# Shaping a two-helix binder for a HEAT repeat protein

The starting design is a 65-residue minibinder that lays two helices across a largely helical, aromatic-rich face of its target, a HEAT repeat domain-containing protein from Marinilactibacillus psychrotolerans.

Target sequence: MDAETKMLVQLADEEDWETRNKAFLLLIEAVNRKVDWAYEVWDKLVDDLSSSNMELRLRAGQLLSYLAISDSEQRILEIFPEIWDITYDLDYESSLDLFQSTWKIGLAGAEQKKYYFKPMKKDFKKR

Starting binder: GKSIAELERELDEALERLLALQDKLYDMRENGSSPEEIAAQQKKANAAFLHDRSIARELKAAKKQ

In silico complex, binder last:
């Protein structure tokens, strides 16, 4: 990552909500195209999926969904069920925002599109 | 009220509708559908998602009993 992107990742964790939100929106814009640094932030974002902070869970799910097109190792497939589970824990407006982001996963490749439609149905029945 | 079995069937049907609408969105974008057509289809998918979530919440409440 360049210095500007590293700063945005740091600012996304800041205590001030407006600072976090501006950093998040710039990060979303940056990852709406293929990037070569997805795995520099991947493990942190996966950890955030299980945060007690609902905002962090939502934003991590959205960022990971956008990063799927940069995910050459297809790591998204193993964490997609966790991202989908978050949509159950959010208010309707936030869950819709996350749902709309998850369609980016199906754009990453044929396997991701196939997996997107199949495992979600199974996970509902286990609940 | 509805039984758990009825809610599970309704959830399956709601999810199948959602996934069909989303699959059509992928096709429309690949085929270069107009922004207006895509927005209309997205609105259908959003409504189907929220319906699916409402059934899922009802099912969770029923299982809590």

Binder helix 1 runs past the target's F124, M120, F117 and W103, while helix 2 covers T87, Y88, Y92 and L96. Throughout, residues numbered up to 65 belong to the binder, and those from 84 upward to the target.

Every structure and binding outcome here comes from computation, with nothing measured. Each design is compared with the reference, the best design so far, which is initially the starting sequence.

## The aromatic contacts at 26 and 49

Binder Y26 lies against target W103, G106, L107, K113 and F117, and hydrogen-bonds to the backbone of W103 and G106. Does Y26F weaken or strengthen binding?

Result: Neither; predicted binding is steady, and the reference stays. F26 gives up the hydrogen bonds, keeps the same neighbours and adds Y116. The ring appears to matter more than its hydroxyl.

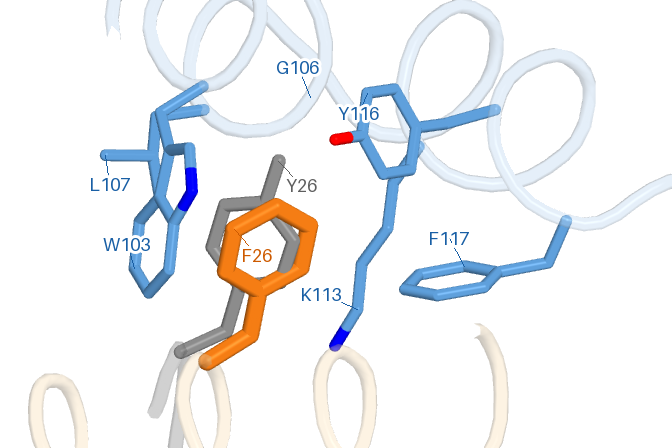
Y26F beside target W103, G106, L107, K113, Y116 and F117, with the old side chain gray, the new one orange and target residues blue. Here and below, any dashes link polar atoms that lie close in one sampled model; a bond that most other predictions lack is treated as absent in the text.

On helix 2, F49 sits among target W84, T87, S95, L96 and F99. Is Y26R+F49Y, which changes both aromatic contacts, likely to hurt the interaction?

Result: Yes, it is predicted to hurt badly, and the design is set aside. The binder has no reliable placement. Losing the ring at 26 or burying a hydroxyl at 49 could each be responsible.

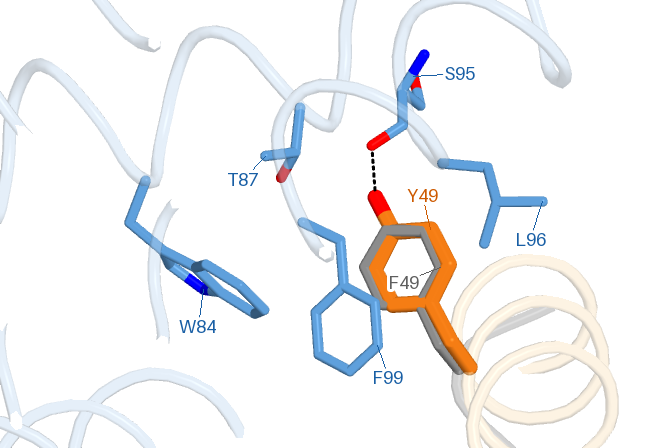
F49Y with target W84, T87, S95, L96 and F99.

Next to F49, L50 rests on target Y92. Does F49N+L50F improve binding, or is it a liability?

Result: It is a predicted liability and is not kept. The model cannot settle on a pose. Asparagine probably fills the hydrophobic site at 49 poorly, though the larger ring at 50 may contribute.

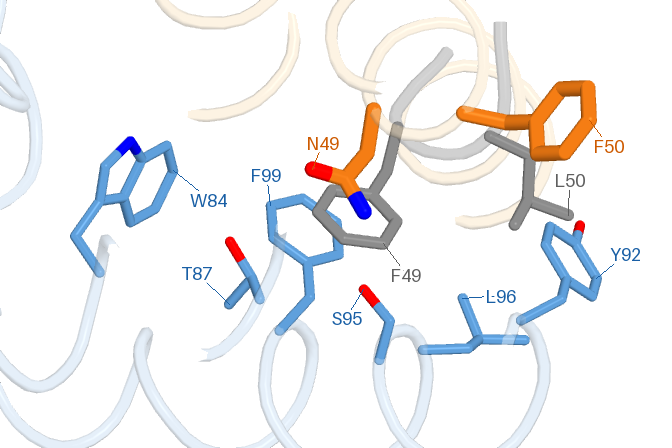
F49N+L50F with target W84, T87, Y92, S95, L96 and F99.

## The F124 end and the helix faces

M28 has no consistent target contact, and K63 only grazes target R127. How would M28L+K63L change the interaction?

Result: It is predicted to strengthen it greatly, and this design becomes the reference. L63 lies against F124 and K125, while L28 still makes no lasting contact. A56 and L59 also reach F124, and L15 meets P119, though F49 loses W84. Replacing a positive charge near K125 and R127 with a hydrophobic group plausibly helps, but an indirect benefit from L28 cannot be excluded.

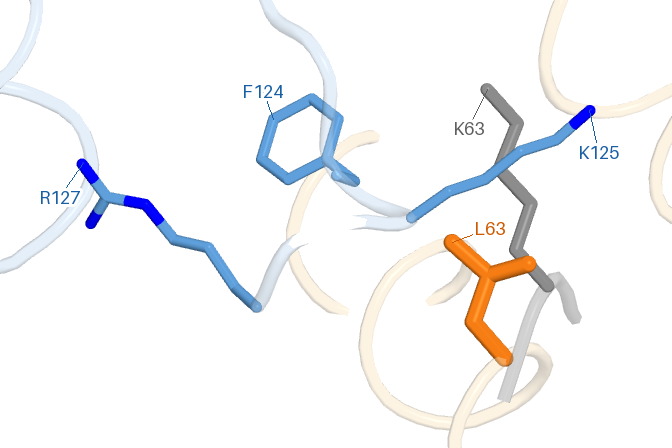
K63L with target F124, K125 and R127.

In this reference, L18 touches target F99, L50 touches Y92 and L96, and R57 lies on Y92 while hydrogen-bonding to the L90 backbone. Is the interaction likely to be reinforced by L18G+L50Q+R57Q?

Result: No, it is predicted to be severely undermined, so the reference stands. No dependable pose emerges. Two hydrophobic side chains and a charge vanish together, and glycine may destabilize helix 1, so the cause cannot be singled out.

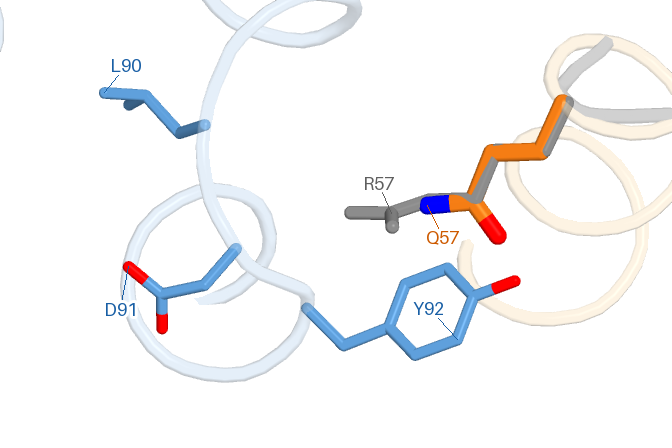
R57Q, overlaid on the earlier design's pose, with target L90, D91 and Y92.

## Around Y88, Y92 and W103

Y26 still occupies its site by target W103. D52 brushes Y88, and R53 hydrogen-bonds to T87 while lying along Y88 and Y92. Does Y26F+D52F+R53N weaken or strengthen binding?

Result: It strengthens predicted binding, and all three substitutions enter the reference. F52 packs against Y88, N53 keeps a hydrogen bond to the T87 backbone, and F26 gains Y116 but loses W103. Elsewhere, S54 meets Y92 and F49 regains W84, while K60 loses a salt bridge to D89. Since Y26F alone was neutral earlier, the gain probably comes from helix 2, perhaps from the new aromatic pairing.

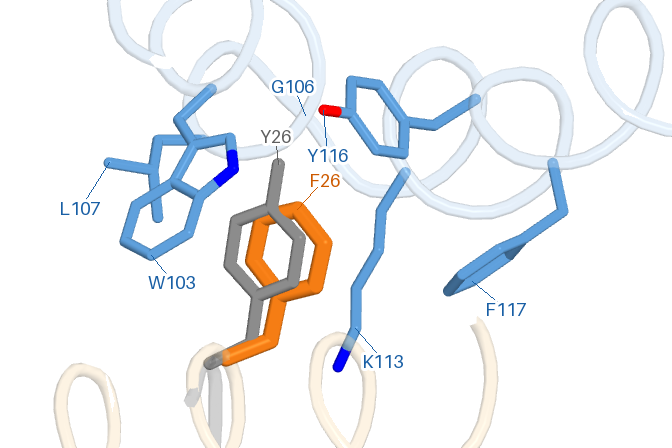
Y26F with target W103, G106, L107, K113, Y116 and F117.

R57 now hydrogen-bonds to target S95 and the backbone of T87, Y88 and L90, and lies against Y88 and Y92. F49 remains in its site by W84 and F99. Is F49V+R57V likely to hurt the interaction?

Result: Yes, the predicted damage is large, and neither substitution is kept. The binder's position becomes uncertain. Valine is short, suits helices poorly and has no side-chain hydrogen bonds, so it probably replaces neither the ring nor the arginine.

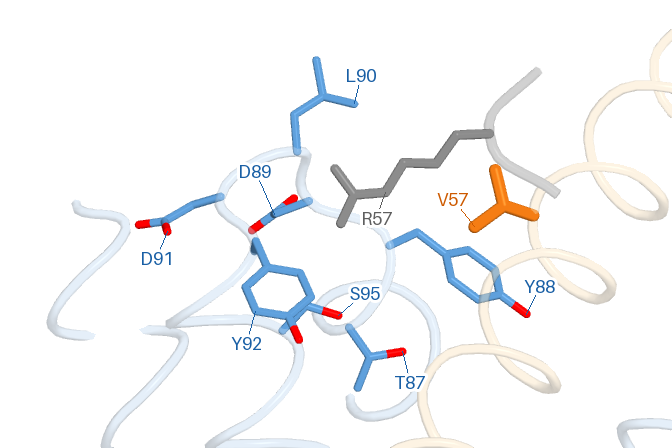
R57V with target T87, Y88, D89, L90, D91, Y92 and S95.

With R57 making those same contacts, does R57I on its own improve binding, or is it a liability?

Result: It is a major predicted liability and is dropped. I57 scarcely reaches Y88 and Y92, the hydrogen bonds disappear, and L63 loses F124. Despite the flanking tyrosines, this site seems to need a long side chain that donates hydrogen bonds.

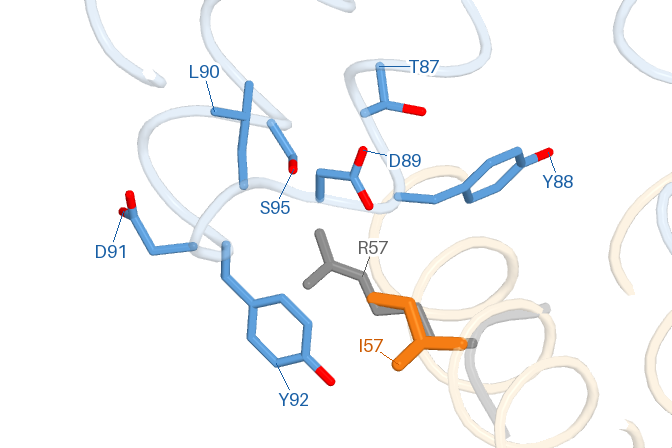
R57I with target T87, Y88, D89, L90, D91, Y92 and S95.

E8 forms a salt bridge with target K125, and F26 contacts G106, L107, K113, Y116 and F117. How would E8R+F26L change the interaction?

Result: It would weaken predicted binding sharply, leaving the reference in place. No trustworthy arrangement is found. R8 would face a like charge, and leucine offers less flat surface than phenylalanine; either could explain the loss.

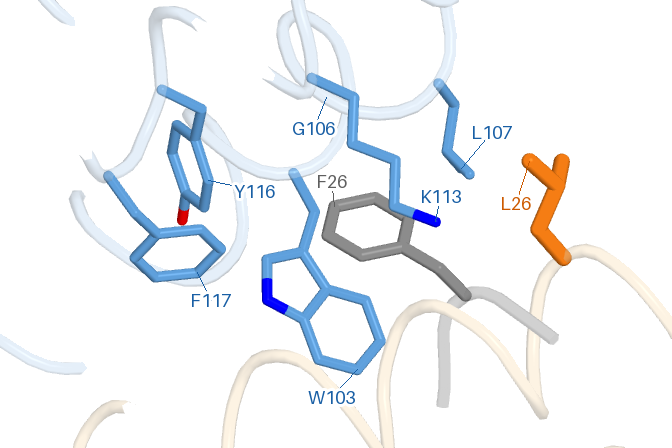
F26L with target W103, G106, L107, K113, Y116 and F117.

L50 spans target Y92 and L96. Is the interaction likely to be reinforced by L50N?

Result: No, it is likely to be heavily undermined, and L50 stays. This substitution alone leaves the model without a clear pose. A small polar amide probably cannot cover those nonpolar surfaces, which also fits the earlier design containing L50Q.

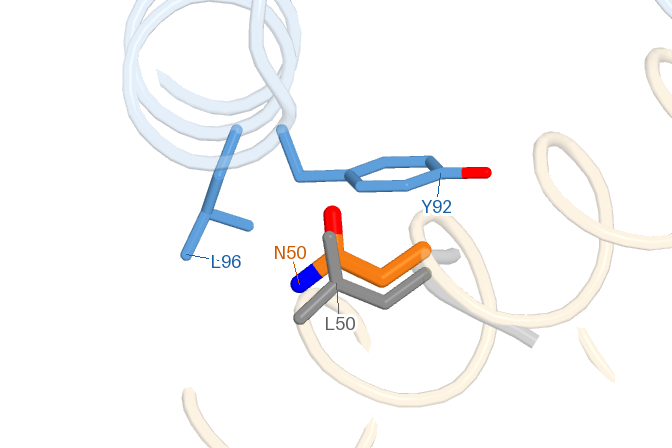
L50N, overlaid on the earlier design's pose, with target Y92 and L96.

L19 touches target F117, while R57 holds its hydrogen bonds around T87, L90 and S95. Does L19I+R57K weaken or strengthen binding?

Result: It strengthens binding in the prediction, giving a new reference. I19 stays on F117. K57 keeps both tyrosine contacts and the bonds to S95 and the L90 backbone. Salt bridges form from binder D27 to K113 and from K60 to D89, although E8 approaches the like-charged D123. Lysine apparently supplies the reach and donor group that isoleucine lacks, but which substitution brings the gain is unresolved.

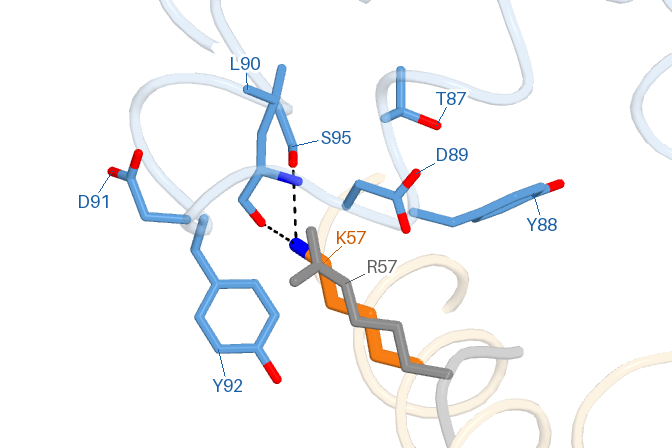
R57K with target T87, Y88, D89, L90, D91, Y92 and S95.

N53 hydrogen-bonds to the target's T87 backbone, and S54 touches Y92. Is N53T+S54L likely to hurt the interaction?

Result: Yes, it is expected to hurt considerably, and the pair is discarded. The complex is no longer modelled with confidence. Threonine may fall short of T87, or leucine may crowd Y92.

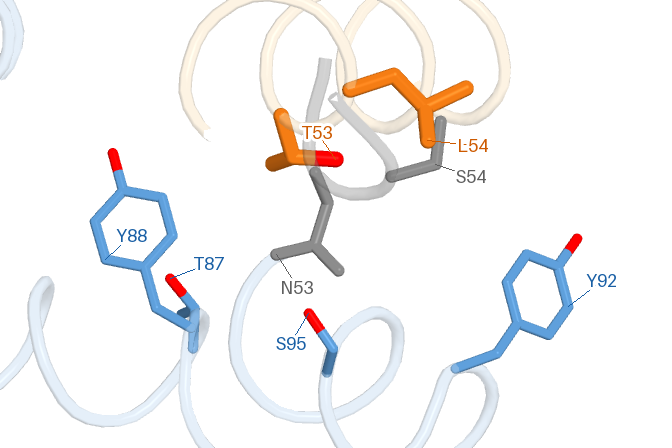
N53T+S54L with target T87, Y88, Y92 and S95.

## Along F117 and W103

D23 lies against target F117. Does D23T improve binding, or is it a liability?

Result: It improves predicted binding and joins the reference. T23 makes only glancing contact with F117, so added packing does not explain the gain. Removing a carboxylate from beside a hydrophobic ring may lower the cost of shedding water.

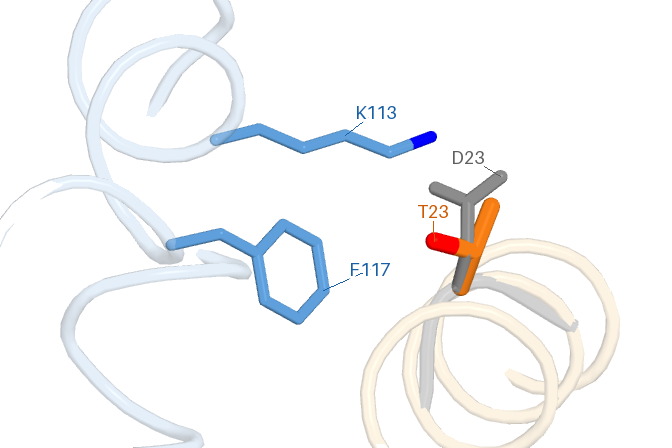
D23T with target K113 and F117.

Q22 sits among target F99, W103, Y116 and F117, hydrogen-bonding to W103. N46 touches L96, Q100 and W103, hydrogen-bonding to Q100. How would Q22F+N46Q change the interaction?

Result: It would weaken it greatly, by prediction, and is not adopted. Both new residues keep the same neighbours, and Q46 still bonds to Q100. However, the hydrogen bond to W103 is gone, L18 loses F99, and E30 loses its packing on K113. Extra bulk at either position may push the surfaces apart.

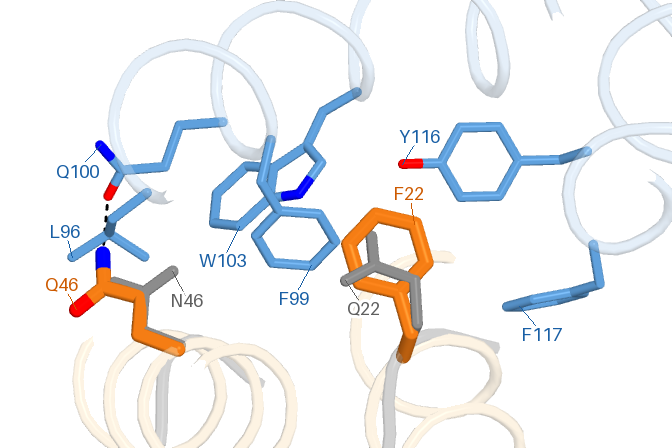
Q22F+N46Q with target L96, F99, Q100, W103, Y116 and F117.

L15 rests on target M120 and K121, and L25 on W103. K57 bonds to S95 and the backbone of T87 and L90. Is the interaction likely to be reinforced by L15W+L25E+K57V?

Result: No, it is predicted to be badly undermined, and the reference holds. The binder shifts: W15 meets F117, E25 and V57 have no stable contacts, and Q22 loses its bond to W103. The loss at 57 echoes R57I, though bulk at 15 or charge at 25 may add to it.

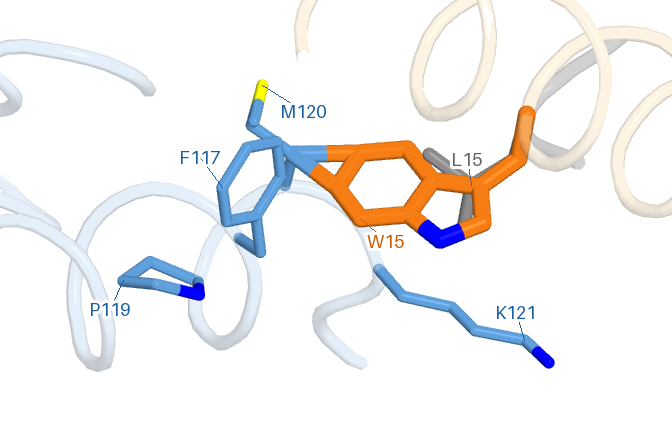
L15W with target F117, P119, M120 and K121.

With L25 lying on target W103, does L25Y weaken or strengthen binding?

Result: Neither; predicted binding stays about level, and L25 is retained. Y25 also lies on W103, while Q22 loses contact with Y116. The larger ring seems to fit without adding anything useful.

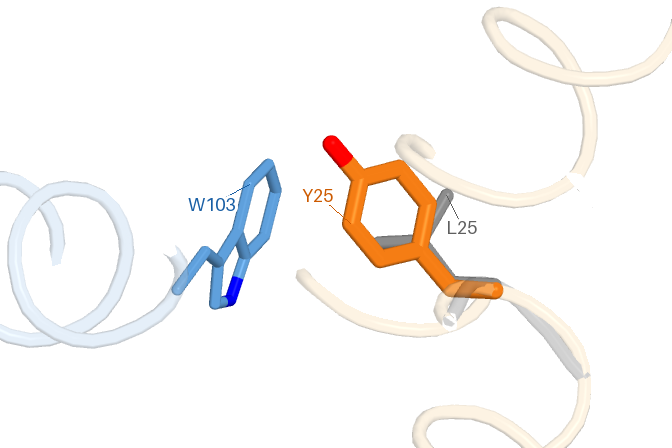
L25Y with target W103.

## What the target favors

The best design overall is the reference established by D23T. It carries L19I+D23T+Y26F+M28L+D52F+R53N+R57K+K63L, has a confidently modelled interface, and is predicted to bind far better than the start.

Final binder: GKSIAELERELDEALERLIALQTKLFDLRENGSSPEEIAAQQKKANAAFLHFNSIAKELKAALKQ

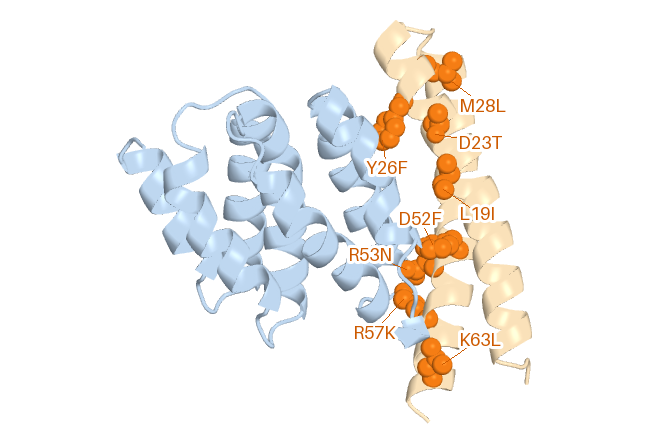
The final complex, with the target pale blue, the binder pale orange and side chains that differ from the start as orange spheres.

The predictions favor hydrophobic coverage along both helices, with a few well-placed polar groups. The clearest requirements, from single substitutions, are a nonpolar leucine at binder position 50, over target Y92 and L96, and a long hydrogen-bond donor at 57, lysine or arginine, reaching the L90 backbone and S95. Threonine is preferred to aspartate at 23, beside F117, and 25 accepts leucine or tyrosine against W103.

Combined substitutions give less certain support to an aromatic ring at 26 near L107, phenylalanine at 49 among W84, L96 and F99, phenylalanine at 52 on Y88, and leucine at 63 on F124. The favored design also keeps amides at 22, 46 and 53 for hydrogen bonds, and pairs E8, D27, E30 and K60 with opposite charges on the target.

The predictions argue against a small polar residue at 50 and short branched residues at 57. More tentatively, they discourage replacing F49, removing the ring at 26, and adding bulk at 15, 22, 46 or 54.